Client: How does a binder grip a site where greasy and aromatic side chains on strands lie beside a polar loop? The target is a DinB family protein from Bacillaceae.

Target sequence: MNKNFLNYHFWATNKVLDHLGTLPEGILSKEIPNVFPSILKTLEHLYAVESMWIQRIQGNNLSAFPEITFQNIPQAREAFSEVHSQYLAASNTEDNKLIYYQNTKGQMFCSQLWDIFIHIVNHGTYHRGNITSMLRQLGEKGISTDFIIYLRESHDKGI

Starting 75-residue minibinder: MVTRGEALAILSRLERLADRARREGSNEAFREFARIMDRIEASSDPLLRIILRGVHEGALNEPGPRAELRAALAR

Backbone model:
Amino acid sequence: MNKNFLNYHFWATNKVLDHLGTLPEGILSKEIPNVFPSILKTLEHLYAVESMWIQRIQGNNLSAFPEITFQNIPQAREAFSEVHSQYLAASNTEDNKLIYYQNTKGQMFCSQLWDIFIHIVNHGTYHRGNITSMLRQLGEKGISTDFIIYLRESHDKGI
Amino acid sequence: MVTRGEALAILSRLERLADRARREGSNEAFREFARIMDRIEASSDPLLRIILRGVHEGALNEPGPRAELRAALAR
Repeated sequence: MNKNFLNYHFWATNKVLDHLGTLPEGILSKEIPNVFPSILKTLEHLYAVESMWIQRIQGNNLSAFPEITFQNIPQAREAFSEVHSQYLAASNTEDNKLIYYQNTKGQMFCSQLWDIFIHIVNHGTYHRGNITSMLRQLGEKGISTDFIIYLRESHDKGI
Repeated sequence: MVTRGEALAILSRLERLADRARREGSNEAFREFARIMDRIEASSDPLLRIILRGVHEGALNEPGPRAELRAALAR
């Protein structure tokens, strides 16, 4: 179940990146009133959170939130592809173990691995909604990444 | 079976590893912390289960709960 949900997240991320790659570069960096000041900043945040959690899953303790900058969509795609392959590997080789991690204040927490996967997928869905909102603010078409669309497309492909 | 002294020593080591991981950004200390917790999770020893519950409830994050966890082991 979690692997299928992770594969949905990877598919949805790539659908958004494909669409953004068709737009003028100025659209991606345009500052507009929203949760983050631009589409590009929203993507950078999405990647930073995914990078932080995979580091925690791998046993690396982070003292600060990662600061990430993308120059263009191809760079973002490479970064997401790399981190997503690490999530896939973790989902294939790890039992649903407890992951211990510290926040920047040194407070200790633990979470089940599958709950972290669910968190990443939900977090991605939330910010993809923000990106769709920003696209509409800029006069561009949004793109649907509903989970049910993924399921139908996966069924139709057969492979 | 784990003695009270052994359980208190394990707790003290967990505290030092968590502090070192925070203070120094040490991945080695943090991975050792996690490794010890994995062994505790696999155990049915009553004192180790007290440590497990305390850590999961955030006892290492605040002085009061930390002292209460230590007192529970010493009893």

Consultant: It has to cover the nonpolar surface while giving hydrogen-bond partners to the polar groups it takes out of water. All structures and binding effects discussed here are computed, not measured. Each step builds on the best design so far, the template. Both chains have an N61, so I specify which.

Client: What happens with binder substitutions A21M and F33W?

Consultant: They are expected to hurt. In the template, A21 on helix 1 makes a backbone hydrogen bond to target N61, and F33 on helix 2 rests against target Y100 and M108. Larger side chains may crowd these spots, but the variant has no reliable pose to confirm it.

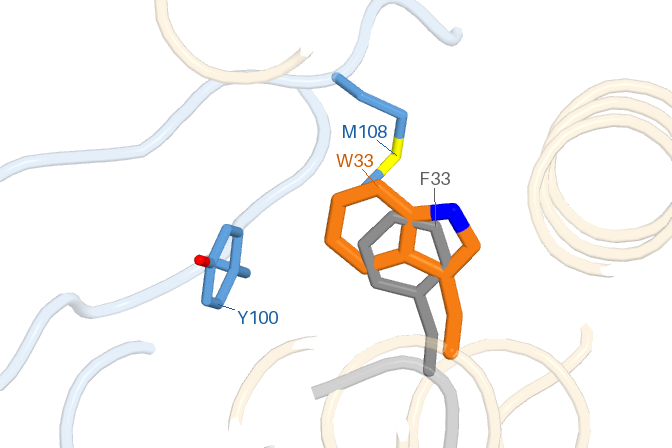
F33W beside target Y100 and M108, with the old side chain gray, the new one orange and target residues blue. The close-ups each come from a single predicted structure, whose polar contacts are dashed; some don't hold up in repeat predictions, and the text doesn't count them.

Client: And R22E with N27F?

Consultant: That pair is predicted to be strongly deleterious. Binder R22 lies against target G106 and makes a backbone hydrogen bond to Q102. Binder N27, on helix 2, hydrogen-bonds to target N60 and the backbone of target N61. The new arrangement is uncertain, but a phenyl ring cannot replace those amide bonds.

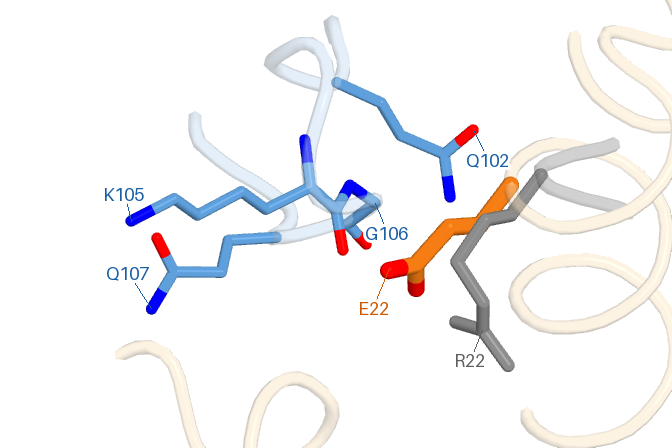
R22E laid onto the template's pose, near target Q102, K105 and G106.

Client: What about R31E and F33E?

Consultant: They are expected to hurt badly, leaving no dependable pose. Binder R31, on helix 2, hydrogen-bonds to target N60 and the G59 backbone. Glutamate lacks arginine's donors, and at position 33 it would bring charge to a nonpolar patch.

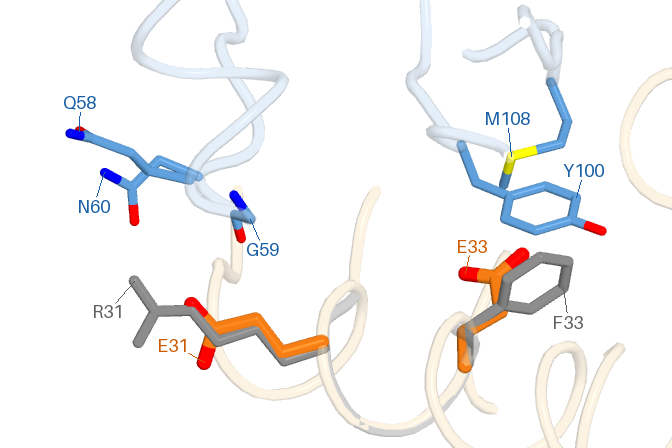
R31E and F33E laid onto the template's pose, near target G59, N60, Y100 and M108.

Client: How do M37R and E41R fare?

Consultant: The predicted effect is strongly deleterious. Farther along helix 2, M37 covers target Y100, while E41 hydrogen-bonds to that tyrosine and touches target L98. Long cationic side chains may suit this surface poorly, though their placement is unresolved.

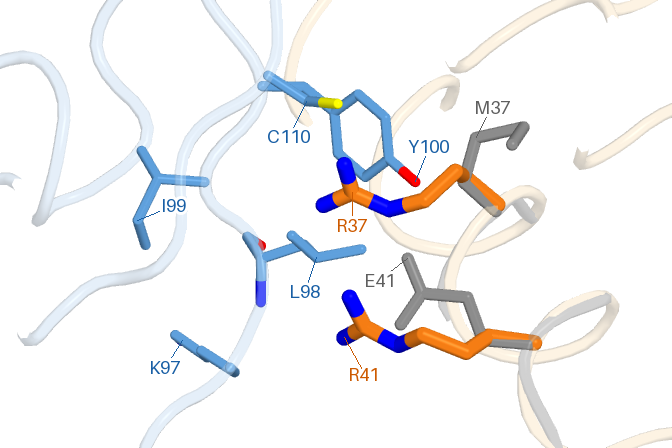
M37R and E41R laid onto the template's pose, near target K97, L98 and Y100.

Client: Suppose the substitutions are F33L and E41V?

Consultant: Together they are expected to hurt. Leucine may cover target Y100 and M108 less fully than a ring, and valine's side chain cannot hydrogen-bond to Y100. Without a trustworthy pose, both explanations stay tentative.

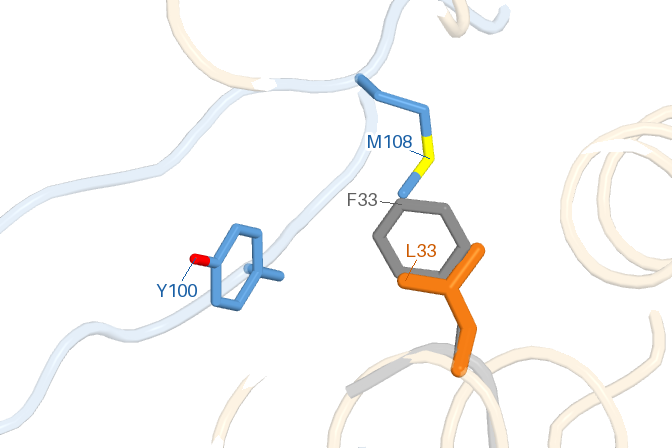
F33L beside target Y100 and M108.

Client: And N27T with F33K?

Consultant: This step is predicted to be highly deleterious, with the binder's position unsettled. Threonine may be too short to reproduce N27's bonds to the target loop, and lysine puts a charge where the ring packed.

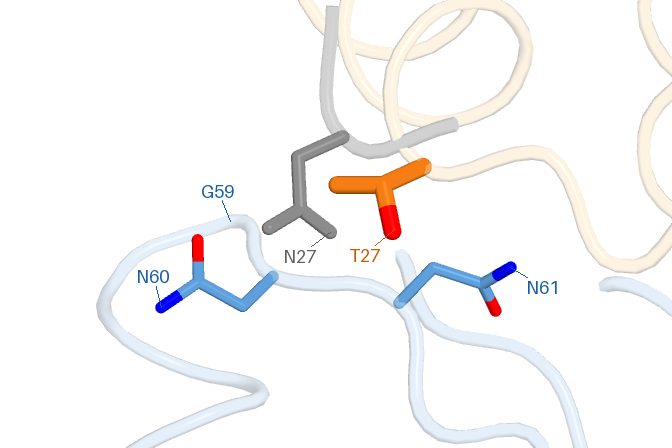
N27T beside target G59, N60 and N61.

Client: What do R22Q and E41D do?

Consultant: They are predicted to be neutral, so the template stays. Binder Q22 keeps contact with target G106 and trades the Q102 bond for one to the K105 backbone. Binder D41 only grazes target L98 and loses the Y100 bond, while binder D38 gains a salt bridge to target K97. Gains and losses may cancel.

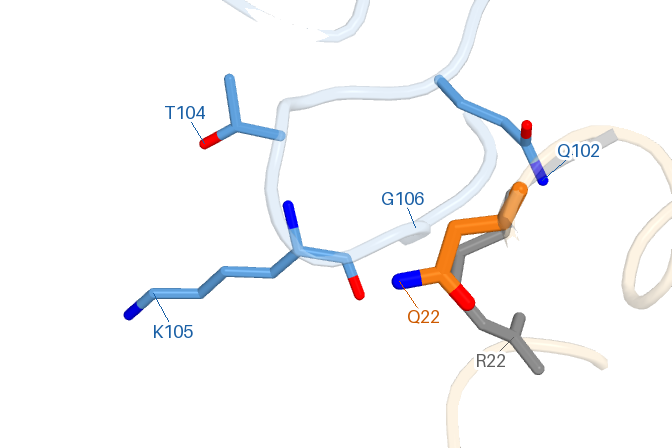
R22Q beside target Q102, K105 and G106.

Client: How about R31A and M37V?

Consultant: They are expected to hurt greatly. No clear pose emerges, but alanine lacks arginine's reach toward target G59 and N60, and valine probably covers less of target Y100 than methionine does.

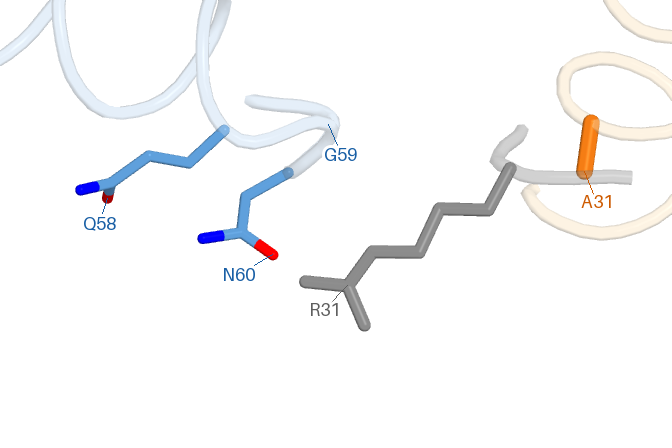
R31A beside target Q58, G59 and N60.

Client: And R22S with binder N61Q?

Consultant: Strongly deleterious, the prediction says. Binder N61 sits in a loop, nestling against target Q107 and M108 and hydrogen-bonding to the M108 backbone. Glutamine may shift that fit, while serine offers target G106 less surface. The new contacts are uncertain.

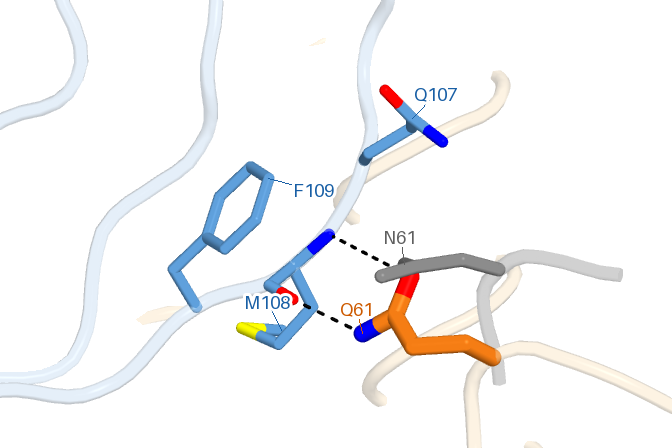
Binder N61Q beside target Q107, M108 and F109.

Client: What follows from E41L and N61M?

Consultant: This pair is expected to hurt severely and yields no reliable pose. Both substitutions replace polar groups with greasy ones, plausibly costing the hydrogen bonds to target Y100 and the M108 backbone.

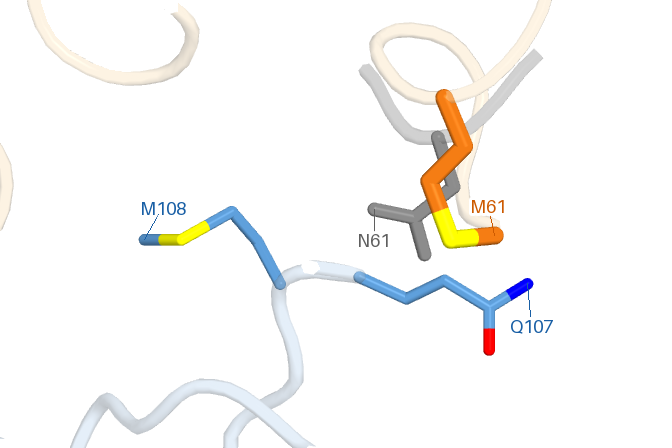
Binder N61M beside target Q107 and M108.

Client: What about R31L with E41K?

Consultant: A large deleterious effect is predicted. Leucine cannot donate R31's hydrogen bonds to the target loop, and lysine reverses the charge near target K97. Either could matter, but the geometry is unresolved.

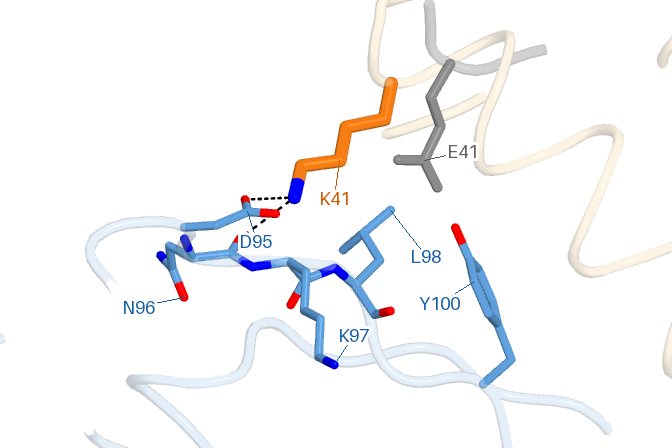
E41K beside target K97, L98 and Y100.

Client: And R31Y with N61Q?

Consultant: They are expected to hurt. Tyrosine can donate a hydrogen bond, but its rigid ring may not meet target G59 and N60 as arginine does. Glutamine lengthens the side chain facing target M108. Neither can be placed with confidence.

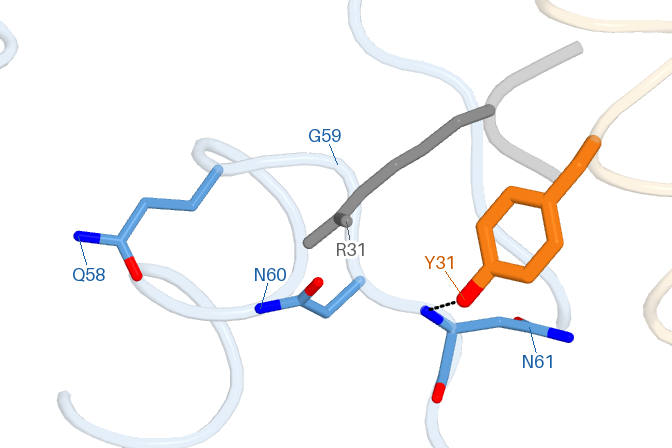
R31Y beside target Q58, G59, N60 and N61.

Client: How do F30Y and A34K fare?

Consultant: They are predicted to be deleterious. On helix 2, F30 lies among target N61, Y100, Y101 and M108, and A34 just brushes Y100. An added hydroxyl and a long charged chain may be hard to accommodate, although no firm pose shows this.

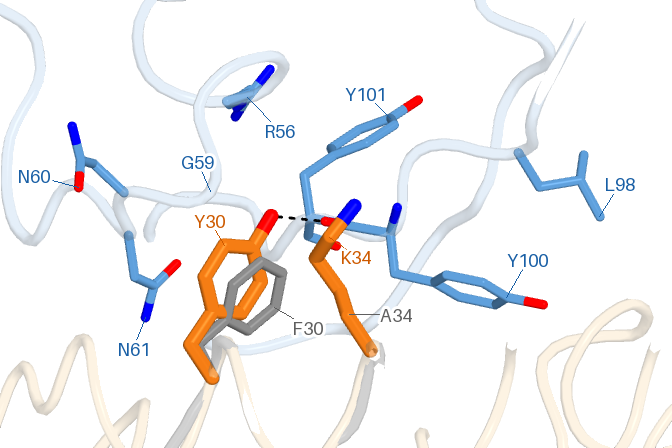
F30Y and A34K near target N61, L98, Y100 and Y101.

Client: What happens with R22W and N61Q?

Consultant: This step is expected to hurt. Binder W22 retains the target Q102 and G106 contacts and adds K105. Binder Q61 keeps target Q107 and the M108 backbone bond, but leans on F109 instead of M108. Binder D38 also pairs with target K97. These contacts do not readily explain the decline.

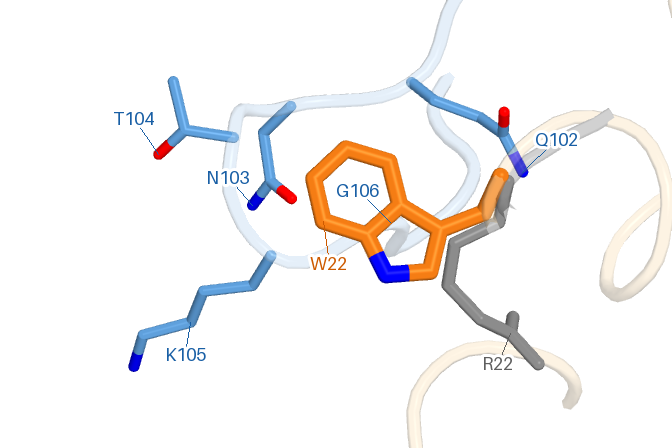
R22W beside target Q102, K105 and G106.

Client: And R31D with N61A?

Consultant: They are predicted to be very deleterious, with no settled pose. Neither new side chain donates hydrogen bonds, so the links to target G59, N60 and the M108 backbone probably suffer.

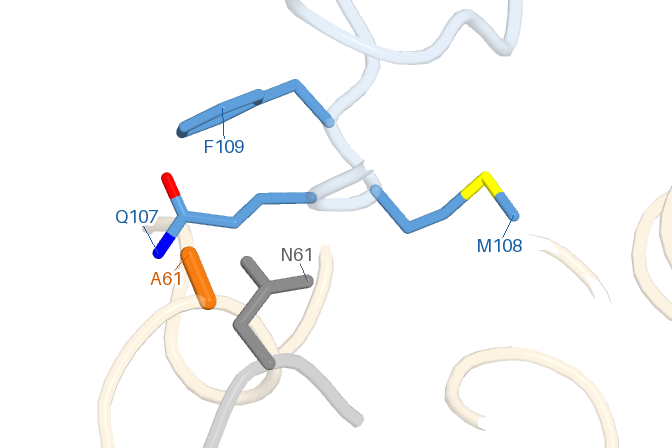
Binder N61A beside target Q107, M108 and F109.

Client: What about F30L and I40A?

Consultant: They are expected to help greatly, and both enter the template. Binder L30 still meets target N61 and M108 but no longer Y100 or Y101. Position 40, on helix 2, has no lasting target contact before or after. Binder R31 gains a hydrogen bond to the target Q58 backbone, and binder D38 a salt bridge to target K97. Smaller side chains may let the helix settle better, but neither substitution can be credited alone.

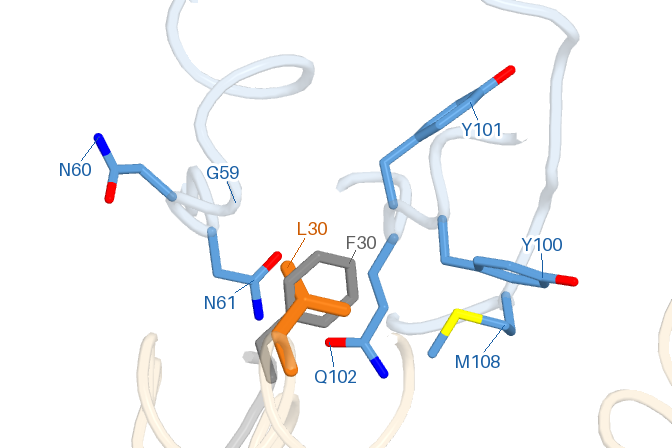
F30L among target N61, Y100, Y101 and M108.

Client: And L52F with E57D?

Consultant: These helix 3 substitutions are predicted to be beneficial, and both are kept. Binder L52 only skims target Y100, whereas F52 lies against target L98. Position 57 has no steady target contact either way. Binder E41 and H56 lose their hydrogen bonds to target Y100, and H56 its packing there. New nonpolar contact may outweigh those losses, though D57 could also contribute.

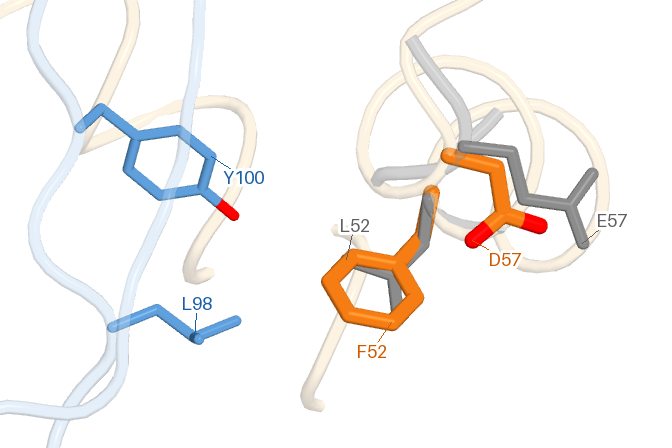
L52F and E57D with target L98 and Y100.

Client: Which design is best overall?

Consultant: The one carrying F30L, I40A, L52F and E57D, which is predicted to bind far better than the start and has a confidently modelled interface.

Its sequence: MVTRGEALAILSRLERLADRARREGSNEALREFARIMDRAEASSDPLLRIIFRGVHDGALNEPGPRAELRAALAR

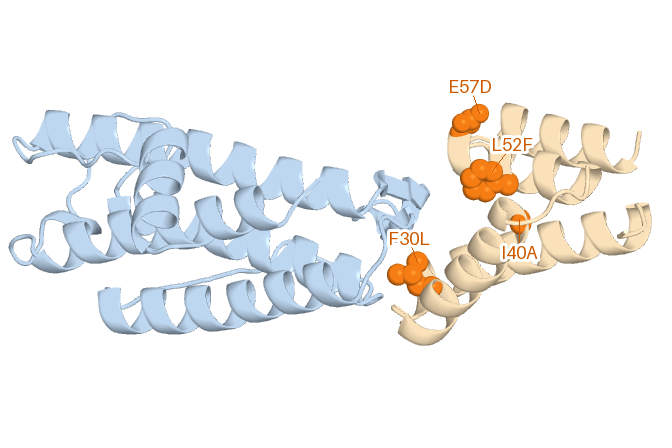
The final complex, with the target pale blue, the binder pale orange and side chains differing from the start as orange spheres.

Client: So what does this target want from a binder?

Consultant: The predictions favor a nonpolar center with hydrogen-bonding edges. In the center, binder L30, aromatic F33, small A34 and flexible M37 cover target Y100 and M108, while binder F52 and H56 meet target L98 and C110.

At the edges, they favor binder N27's amide and R31's long donor side chain against the target's Q58 to N61 stretch, and asparagine at binder position 61 against the target M108 backbone. Binder A18, A21 and R22 add backbone hydrogen bonds. Glutamine at 22 with aspartate at 41 appears tolerated, and hydrogen bonds to target Y100 seem dispensable.

The predictions argue against charge at binder positions 33, 34 and 37, and against replacing binder N27, R31, F33 or N61. Because the substitutions come in pairs, each single-position preference remains an inference.